# Antibody interface design against a bacterial nucleotidyltransferase

The target was a bacterial nucleotidyltransferase: MIKYGKFRDLLKLVEEQHHRLQALAKQADTELWVLQAVKESAVQRFETCWDCLWKVLKRYLNEELNLPEVPNAPNPILRLAGGALILPSSVGQWLKYALTRIDTSHDYSGEKADIALAILDDFVKDAVALYEKMTQERWQSDL

The starting antibody Fv, numbered sequentially along each chain, was: VH: QVQLQQSGTELVMPGASVKMSCKASGYTFISDYMHWVKQRPGQGLEWIGSIYPYTGYTSHNEKFKGKATLTVDESSSTAYMQLSSLTSEDSAVYFCSRIFAPGGDESYWGQGTSVTVSS VL: DIVLTQSPAILSVSPGERVSFSCRASQNVYLFVHWYQQRTNESPRLIIKYVSQLSSGIPSRFSGSGSGTDFTLSINSVESEDIADYYCQQTYDEEPTFGGGTKLELK

The two are predicted to dock like this:
Amino acid sequence: MIKYGKFRDLLKLVEEQHHRLQALAKQADTELWVLQAVKESAVQRFETCWDCLWKVLKRYLNEELNLPEVPNAPNPILRLAGGALILPSSVGQWLKYALTRIDTSHDYSGEKADIALAILDDFVKDAVALYEKMTQERWQSDL
Amino acid sequence: QVQLQQSGTELVMPGASVKMSCKASGYTFISDYMHWVKQRPGQGLEWIGSIYPYTGYTSHNEKFKGKATLTVDESSSTAYMQLSSLTSEDSAVYFCSRIFAPGGDESYWGQGTSVTVSS
Amino acid sequence: DIVLTQSPAILSVSPGERVSFSCRASQNVYLFVHWYQQRTNESPRLIIKYVSQLSSGIPSRFSGSGSGTDFTLSINSVESEDIADYYCQQTYDEEPTFGGGTKLELK
Repeated sequence: MIKYGKFRDLLKLVEEQHHRLQALAKQADTELWVLQAVKESAVQRFETCWDCLWKVLKRYLNEELNLPEVPNAPNPILRLAGGALILPSSVGQWLKYALTRIDTSHDYSGEKADIALAILDDFVKDAVALYEKMTQERWQSDL
Repeated sequence: QVQLQQSGTELVMPGASVKMSCKASGYTFISDYMHWVKQRPGQGLEWIGSIYPYTGYTSHNEKFKGKATLTVDESSSTAYMQLSSLTSEDSAVYFCSRIFAPGGDESYWGQGTSVTVSS
Repeated sequence: DIVLTQSPAILSVSPGERVSFSCRASQNVYLFVHWYQQRTNESPRLIIKYVSQLSSGIPSRFSGSGSGTDFTLSINSVESEDIADYYCQQTYDEEPTFGGGTKLELK
């Protein structure tokens, strides 16, 4: 039986920090160091959630769909999921999430962190849809 | 039990548009693709496109881009397809389908909507 | 674009005979080939998924095999209820496209 609790909890953390970042960006008196700390947190939460997500997806392809010889790497796993028609958007979009995860590794000096933040709304929407697909449960947002 | 109930037969004039519906029940509508398939009389199956209701993501066979517009209404668990600029080539039966059912080995198809474009 | 070519267009067999349906893809589609049955005036019905996995409720006389670009659906002893059109489908490129179909009829 696949355990989804860790993925769910990590995705809630991404969703929360994305929401908080949007609210802080609208406040005129937000100190720069606070905004930057929330941005760094959002990126780190994305990375952790992504790492959990593709491993759970690997287990789903193997255990729920009984696909043989499921690879142990994000890009081949995403291509299998695309062919199984379970991704809620294009494989190309999901490969962008994977690339973004690689690009943010230990580099948050601005440019690559901003790229990650720019895809966050799409990522949360897609990851929630995938969570509901794999678990057959409705997403219950804490927002 | 999963059911896909499609709207009734359409008789339309060339150049008009038609919008048909596919009402889903018995499964979580927003968590699965809805596909649309065309079949002309005596012809094979032709995939038109799909929509993922939760994300609104659509994909189309290149042949049908600009011809078919796919939408959903989550509150009524209903998928729609609108065909524009109708010609006699559009006279066909149109199916909605969950090509694969999650958690099961089942594929579910609606009964089809017949469209006849009269000259 | 991935093209699926089914052959022959029509198969005529006697009851109890073994029959095979051919589907050839224009490129490697790995395991992403599925087979559908459509009886006259009915909606299509999934019979095989992922090359060889029998769909729920489908009789064991149906089987699938193949790899790469060449795929086969087989019925090891045809029954009258099997008279239908058969379609292969690929989903490798996320566009679930169909082959042209093969009509099964009795002699």

All structures and binding effects here were computed, and none should be taken as an experimental finding.

## The heavy-chain loops

The first step was heavy-chain G103A, at a CDR-H3 glycine with no stable target contact. Taken alone, the variant was predicted to bind more tightly than the starting antibody, and it became the parent sequence. The alanine only grazed target Y60, E64 and L65, so its methyl group may have helped by stiffening the loop as well as by filling space.

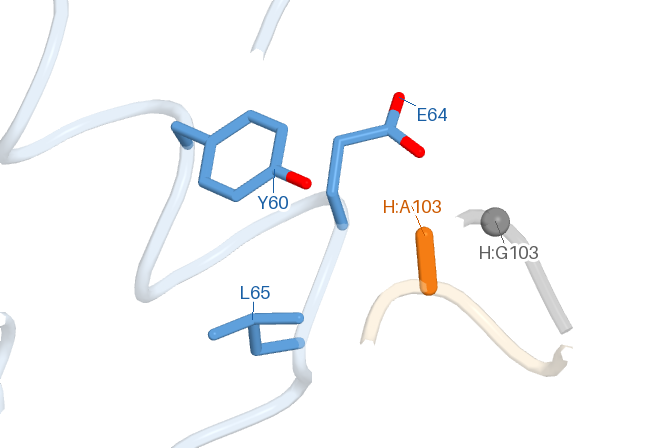
Heavy-chain G103A beside target Y60, E64 and L65, with the old side chain gray, the new one orange and target residues blue. These views use one predicted model apiece and draw its polar contacts as dashes; the text counts only contacts that most of the models share.

Heavy-chain Y33F changed a CDR-H1 tyrosine that lay against target L85 and L87 and hydrogen-bonded to the L87 backbone. What happened to predicted binding was that it went down, so the tyrosine stayed. Phenylalanine touched target L87 and P88, and heavy-chain A103 settled against target E64, but the L85 contact and the hydrogen bond were gone. The missing hydroxyl was the likely cause, since a bare ring cannot take over its bond to the backbone.

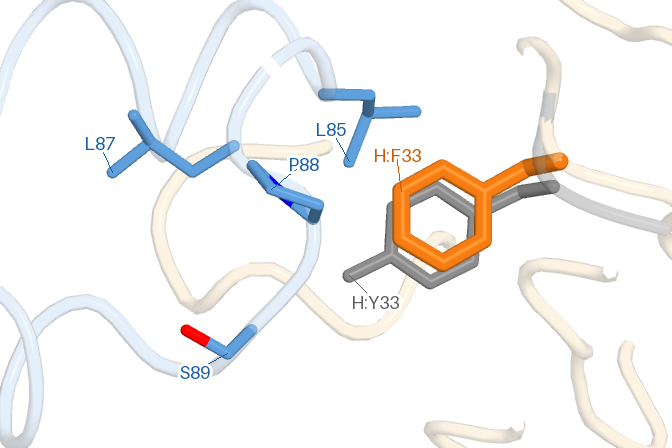
Heavy-chain Y33F with target L85, L87, P88 and S89.

Heavy-chain Y57F made the same replacement in CDR-H2, where the tyrosine rested on target S89 and S90. It was worth a look because it left modelled binding about level, although it was not kept. Phenylalanine covered both serines and reached target P88 too, suggesting that this hydroxyl contributed little.

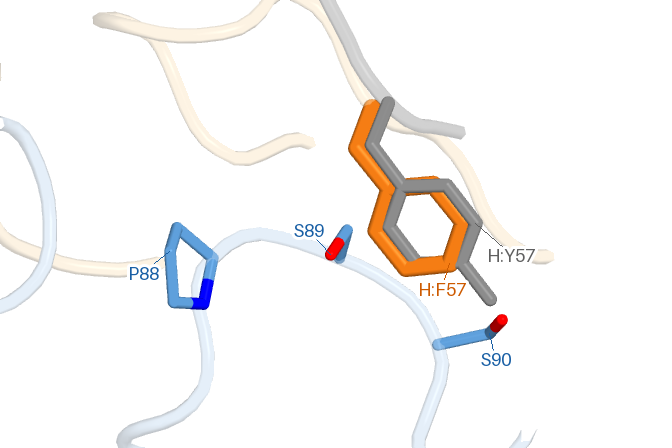
Heavy-chain Y57F with target P88, S89 and S90.

## Both chains around target L85

The next step combined heavy-chain D32P and Y33H with light-chain P96R. The aspartate had formed a salt bridge with target K133, the tyrosine had held target L85 and L87, and the CDR-L3 proline had also touched L85. The result to note was a steep fall in predicted binding, and the set was dropped. No reliable bound structure emerged. Losing the salt bridge, shortening the tyrosine and putting a charge beside a leucine were all plausible causes that could not be separated.

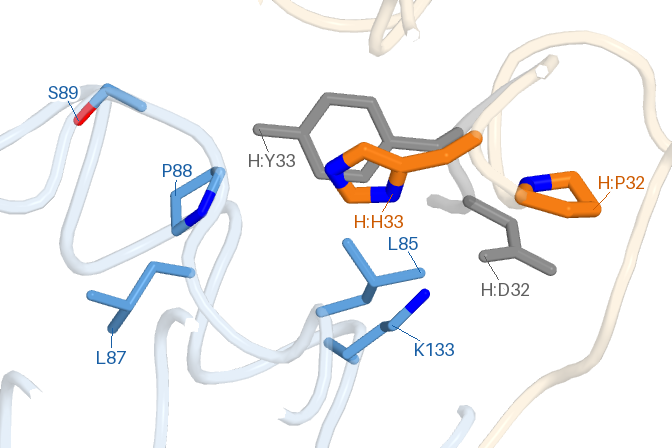
Heavy-chain Y33H and D32P with target L85, L87, P88 and K133.

Heavy-chain H35M came with light-chain Y50L and E94S. The histidine had brushed target L85, the CDR-L2 tyrosine had leaned on target L67, and the CDR-L3 glutamate had touched target G82 and V91, hydrogen-bonding to the V91 backbone. The binder with these replacements was predicted to outbind the parent sequence, and all three were carried forward.

Methionine made no lasting contact, leucine stayed on target L67, and serine only skimmed target V91, while heavy-chain I99 came to rest on target L85. Repacking around that leucine may have outweighed the lost hydrogen bond, but no single replacement could be credited.

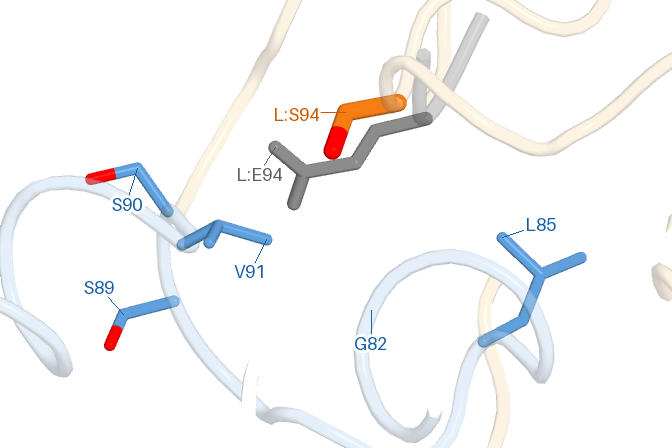
Light-chain E94S with target G82, L85, S90 and V91.

## The light-chain loops and CDR-H2

Light-chain F32L replaced a CDR-L1 ring lying across target L80, G83 and A84. On its own, the variant was expected to bind about as tightly as the parent sequence, which was left unchanged. Leucine covered the same residues, although light-chain T91 lost its packing against target L85. This helical patch apparently accepted a nonpolar side chain without needing a ring.

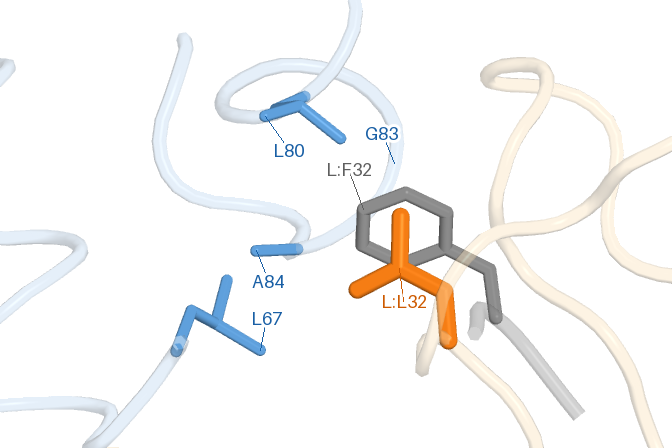
Light-chain F32L with target L67, L80, G83 and A84.

Heavy-chain Y57S was then tried with light-chain Y92W and S94R. The heavy-chain tyrosine had covered target S89 and S90. In CDR-L3, the tyrosine had made glancing contact with target R79 and G83, and the serine with target V91. What happened to computed binding was a large drop, and none was retained. The complex could not be placed with confidence. Crowding from two larger CDR-L3 side chains, or loss of the heavy-chain ring, might have been responsible.

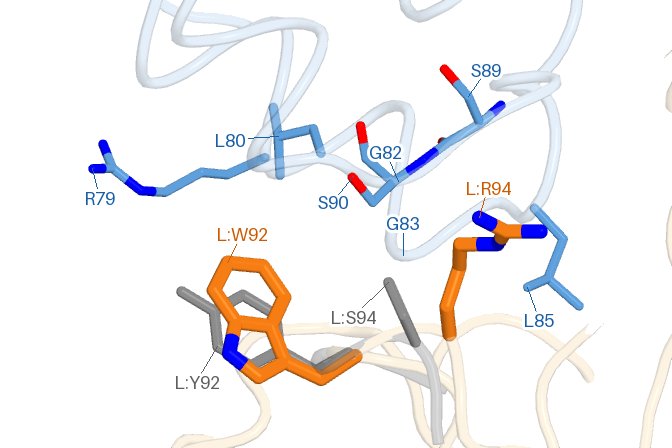
Light-chain S94R and Y92W with target R79, G82, G83, L85 and S90.

Another step joined heavy-chain Y52F to light-chain L31F and F32H. The original residues had rested, respectively, on target P88, target P68, and the target patch of L80, G83 and A84. The combination deserved a look because it badly impaired predicted binding, and it was discarded. There was no dependable structure to inspect. A polar histidine on the nonpolar patch was one suspect, but neither the added bulk next door nor the lost heavy-chain hydroxyl could be excluded.

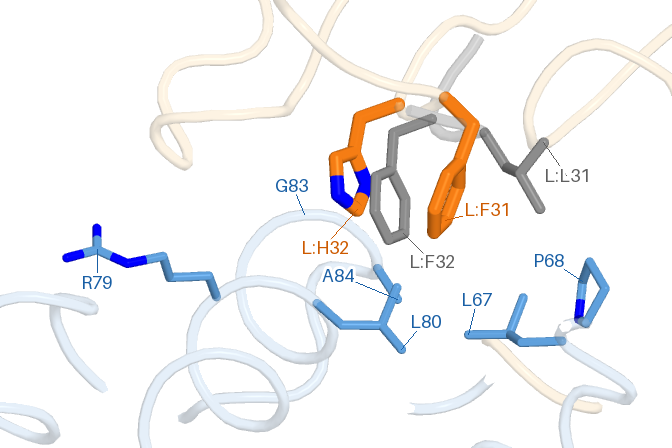
Light-chain F32H and L31F with target P68, L80, G83 and A84.

## The heavy chain near target Q136 and P88

Heavy-chain T28N altered a CDR-H1 threonine that only just reached target Q136. The point to note was that predicted binding went up, so asparagine entered the parent sequence. It touched Q136 just as lightly, and light-chain Q53 lost a hydrogen bond to the target L65 backbone. These contacts did not explain the gain.

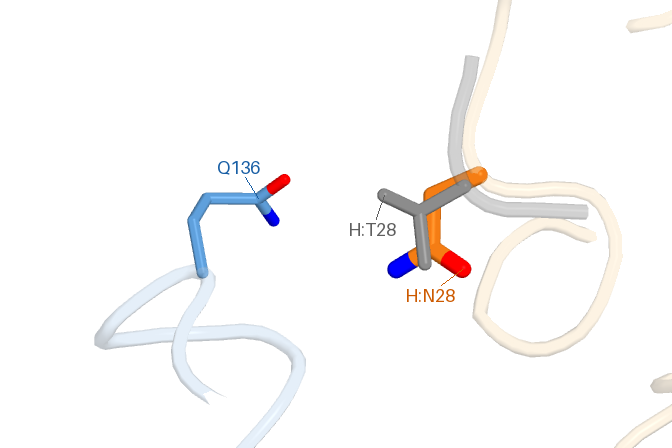
Heavy-chain T28N with target Q136.

Heavy-chain Y52L replaced the CDR-H2 tyrosine that sat against target P88. The binder with Y52L fell far short of the parent sequence in predicted binding, so the tyrosine remained. Leucine still touched the proline, but heavy-chain T55 no longer packed against it. Aromatic faces pair well with proline rings, and the tyrosine may also have kept the rest of its loop in position.

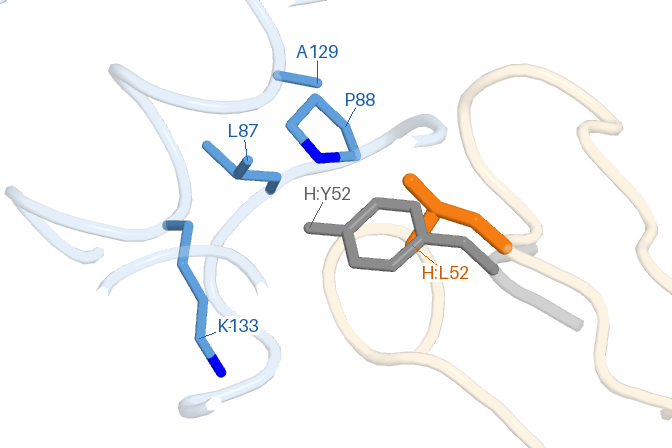
Heavy-chain Y52L with target L87, P88, A129 and K133.

## The target's L80 helix and neighboring surfaces

Light-chain F32E put an acidic residue in place of the ring on target L80, G83 and A84. Taken alone, the variant was predicted to bind far less tightly than the parent sequence and was set aside. No trustworthy binding geometry was found. Since leucine had been tolerated here, the likely problem was burying a charge against a nonpolar surface.

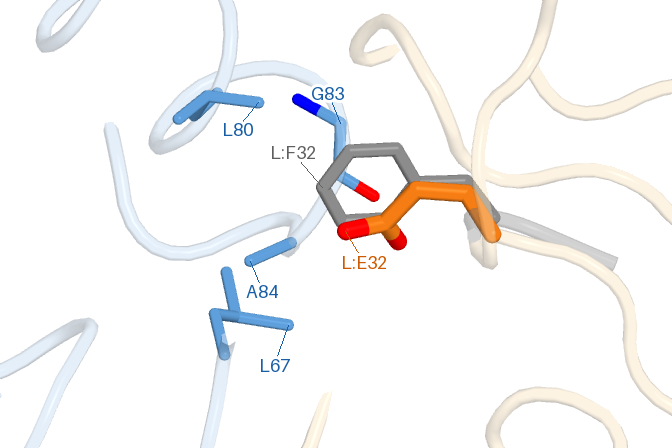
Light-chain F32E, overlaid on the parent structure, with target L67, L80, G83 and A84.

Heavy-chain Y57F returned alongside light-chain L31I and S94E. The tyrosine had lain on target S89 and S90 and the leucine on target P68, while the serine by then had no persistent contact. What happened to modelled binding was that it roughly stayed put, and so did the parent sequence.

Phenylalanine kept both contacts, whereas isoleucine left target P68 and merely brushed L67. Glutamate met target S90 and V91 and hydrogen-bonded to the V91 backbone, and light-chain Q53 regained its bond to target L65. Gains and losses may have cancelled, or each may have mattered little.

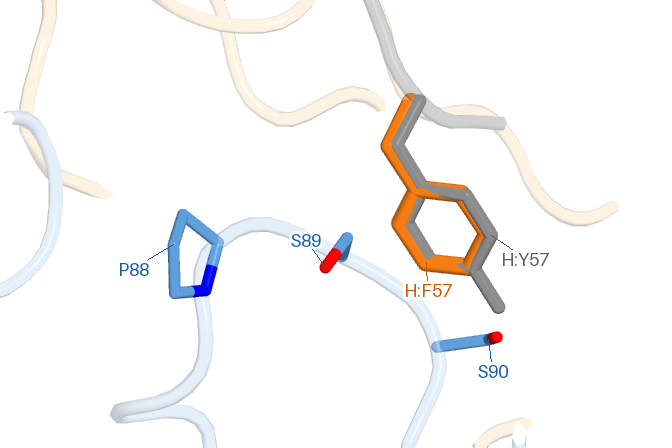
Heavy-chain Y57F beside target P88, S89 and S90.

Heavy-chain Y33N replaced the tyrosine that touched target L85 and bonded to the target L87 backbone. It was instructive because it severely weakened predicted binding, and it was not adopted. The bound arrangement was too uncertain to read. Asparagine can form hydrogen bonds, but it probably lacked both the reach and the packing surface of tyrosine.

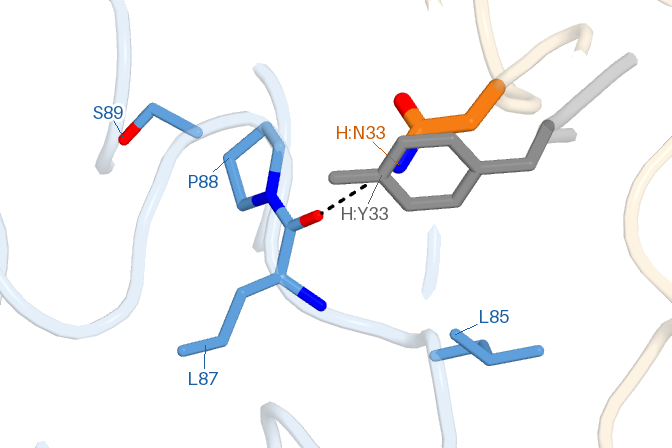
Heavy-chain Y33N with target L85, L87, P88 and S89.

Heavy-chain S31V and A101L were combined with light-chain F32L. The serine had hydrogen-bonded to target K133 through its own backbone, the CDR-H3 alanine had made no regular contact, and the phenylalanine had covered target L80, G83 and A84. The note on this step was that predicted binding rose, and all three replacements were kept.

Valine preserved the backbone bond and added packing against target E132 and K133. Heavy-chain L101 reached target L65 and A84, while light-chain L32 covered the same patch as the ring. Elsewhere, heavy-chain Y54 met target E132, light-chain L50 met target L65, and light-chain Q53 bonded to the L65 backbone. Packing was lost between heavy-chain F100 and target A84, and between light-chain T91 and target L85. Because F32L alone had been about neutral earlier, the gain probably came from the added nonpolar surface of one or both heavy-chain replacements.

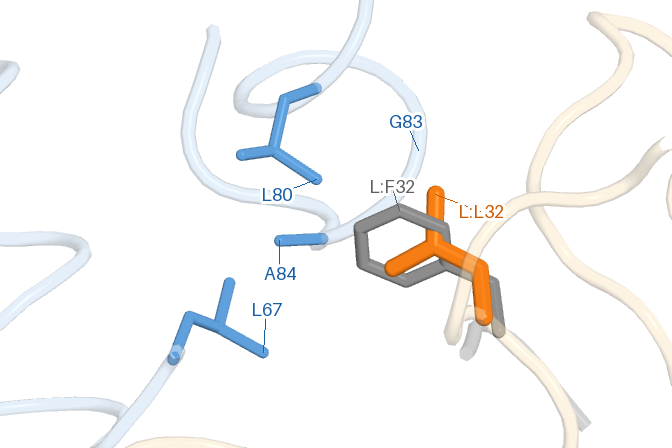
Light-chain F32L beside target L67, L80, G83 and A84.

## The whole interface

The best design carried heavy-chain T28N, S31V, H35M, A101L and G103A with light-chain F32L, Y50L and E94S. It was predicted to bind far better than the starting antibody, with a confidently modelled interface.

Its sequence was: VH: QVQLQQSGTELVMPGASVKMSCKASGYNFIVDYMMWVKQRPGQGLEWIGSIYPYTGYTSHNEKFKGKATLTVDESSSTAYMQLSSLTSEDSAVYFCSRIFLPAGDESYWGQGTSVTVSS VL: DIVLTQSPAILSVSPGERVSFSCRASQNVYLLVHWYQQRTNESPRLIIKLVSQLSSGIPSRFSGSGSGTDFTLSINSVESEDIADYYCQQTYDSEPTFGGGTKLELK

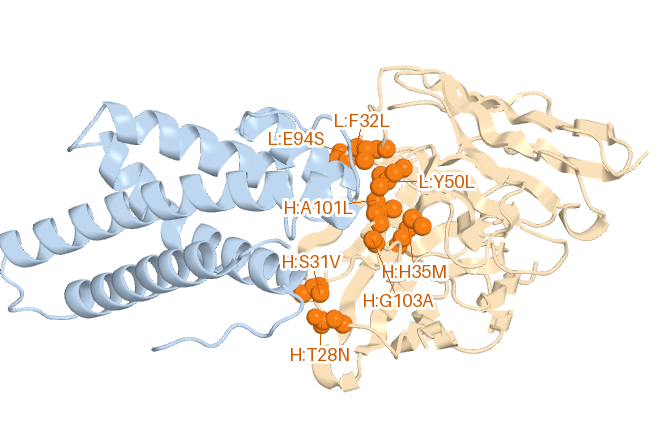
The final complex, with the target pale blue, the binder pale orange and side chains that differ from the start as orange spheres.

The predictions favored keeping the heavy-chain tyrosines that faced the target loop from L85 to S90. Heavy-chain Y33 appeared to need both its ring and its hydroxyl, and leucine was a poor substitute for heavy-chain Y52, whereas heavy-chain position 57 accepted phenylalanine. The salt bridge from heavy-chain D32 to target K133 remained in the best design, though it was never tested alone. Light-chain position 32 called for a nonpolar residue, either phenylalanine or leucine, against target L80, G83 and A84.

Around that core, the predictions favored heavy-chain A103 and N28. In the final model, the alanine made a backbone-to-backbone hydrogen bond with target E64 and the asparagine bonded to target Q136. Nonpolar side chains near target L65 (heavy-chain L101 and light-chain L50) and target K133 (heavy-chain V31) were also favored, though only tested in combinations.

The clearest things to avoid were a negative charge at light-chain position 32 and smaller, nonaromatic residues at heavy-chain positions 33 and 52. Arginine in light-chain CDR-L3 appeared in two strongly disfavored combinations, which made it a suspect without establishing it as the cause.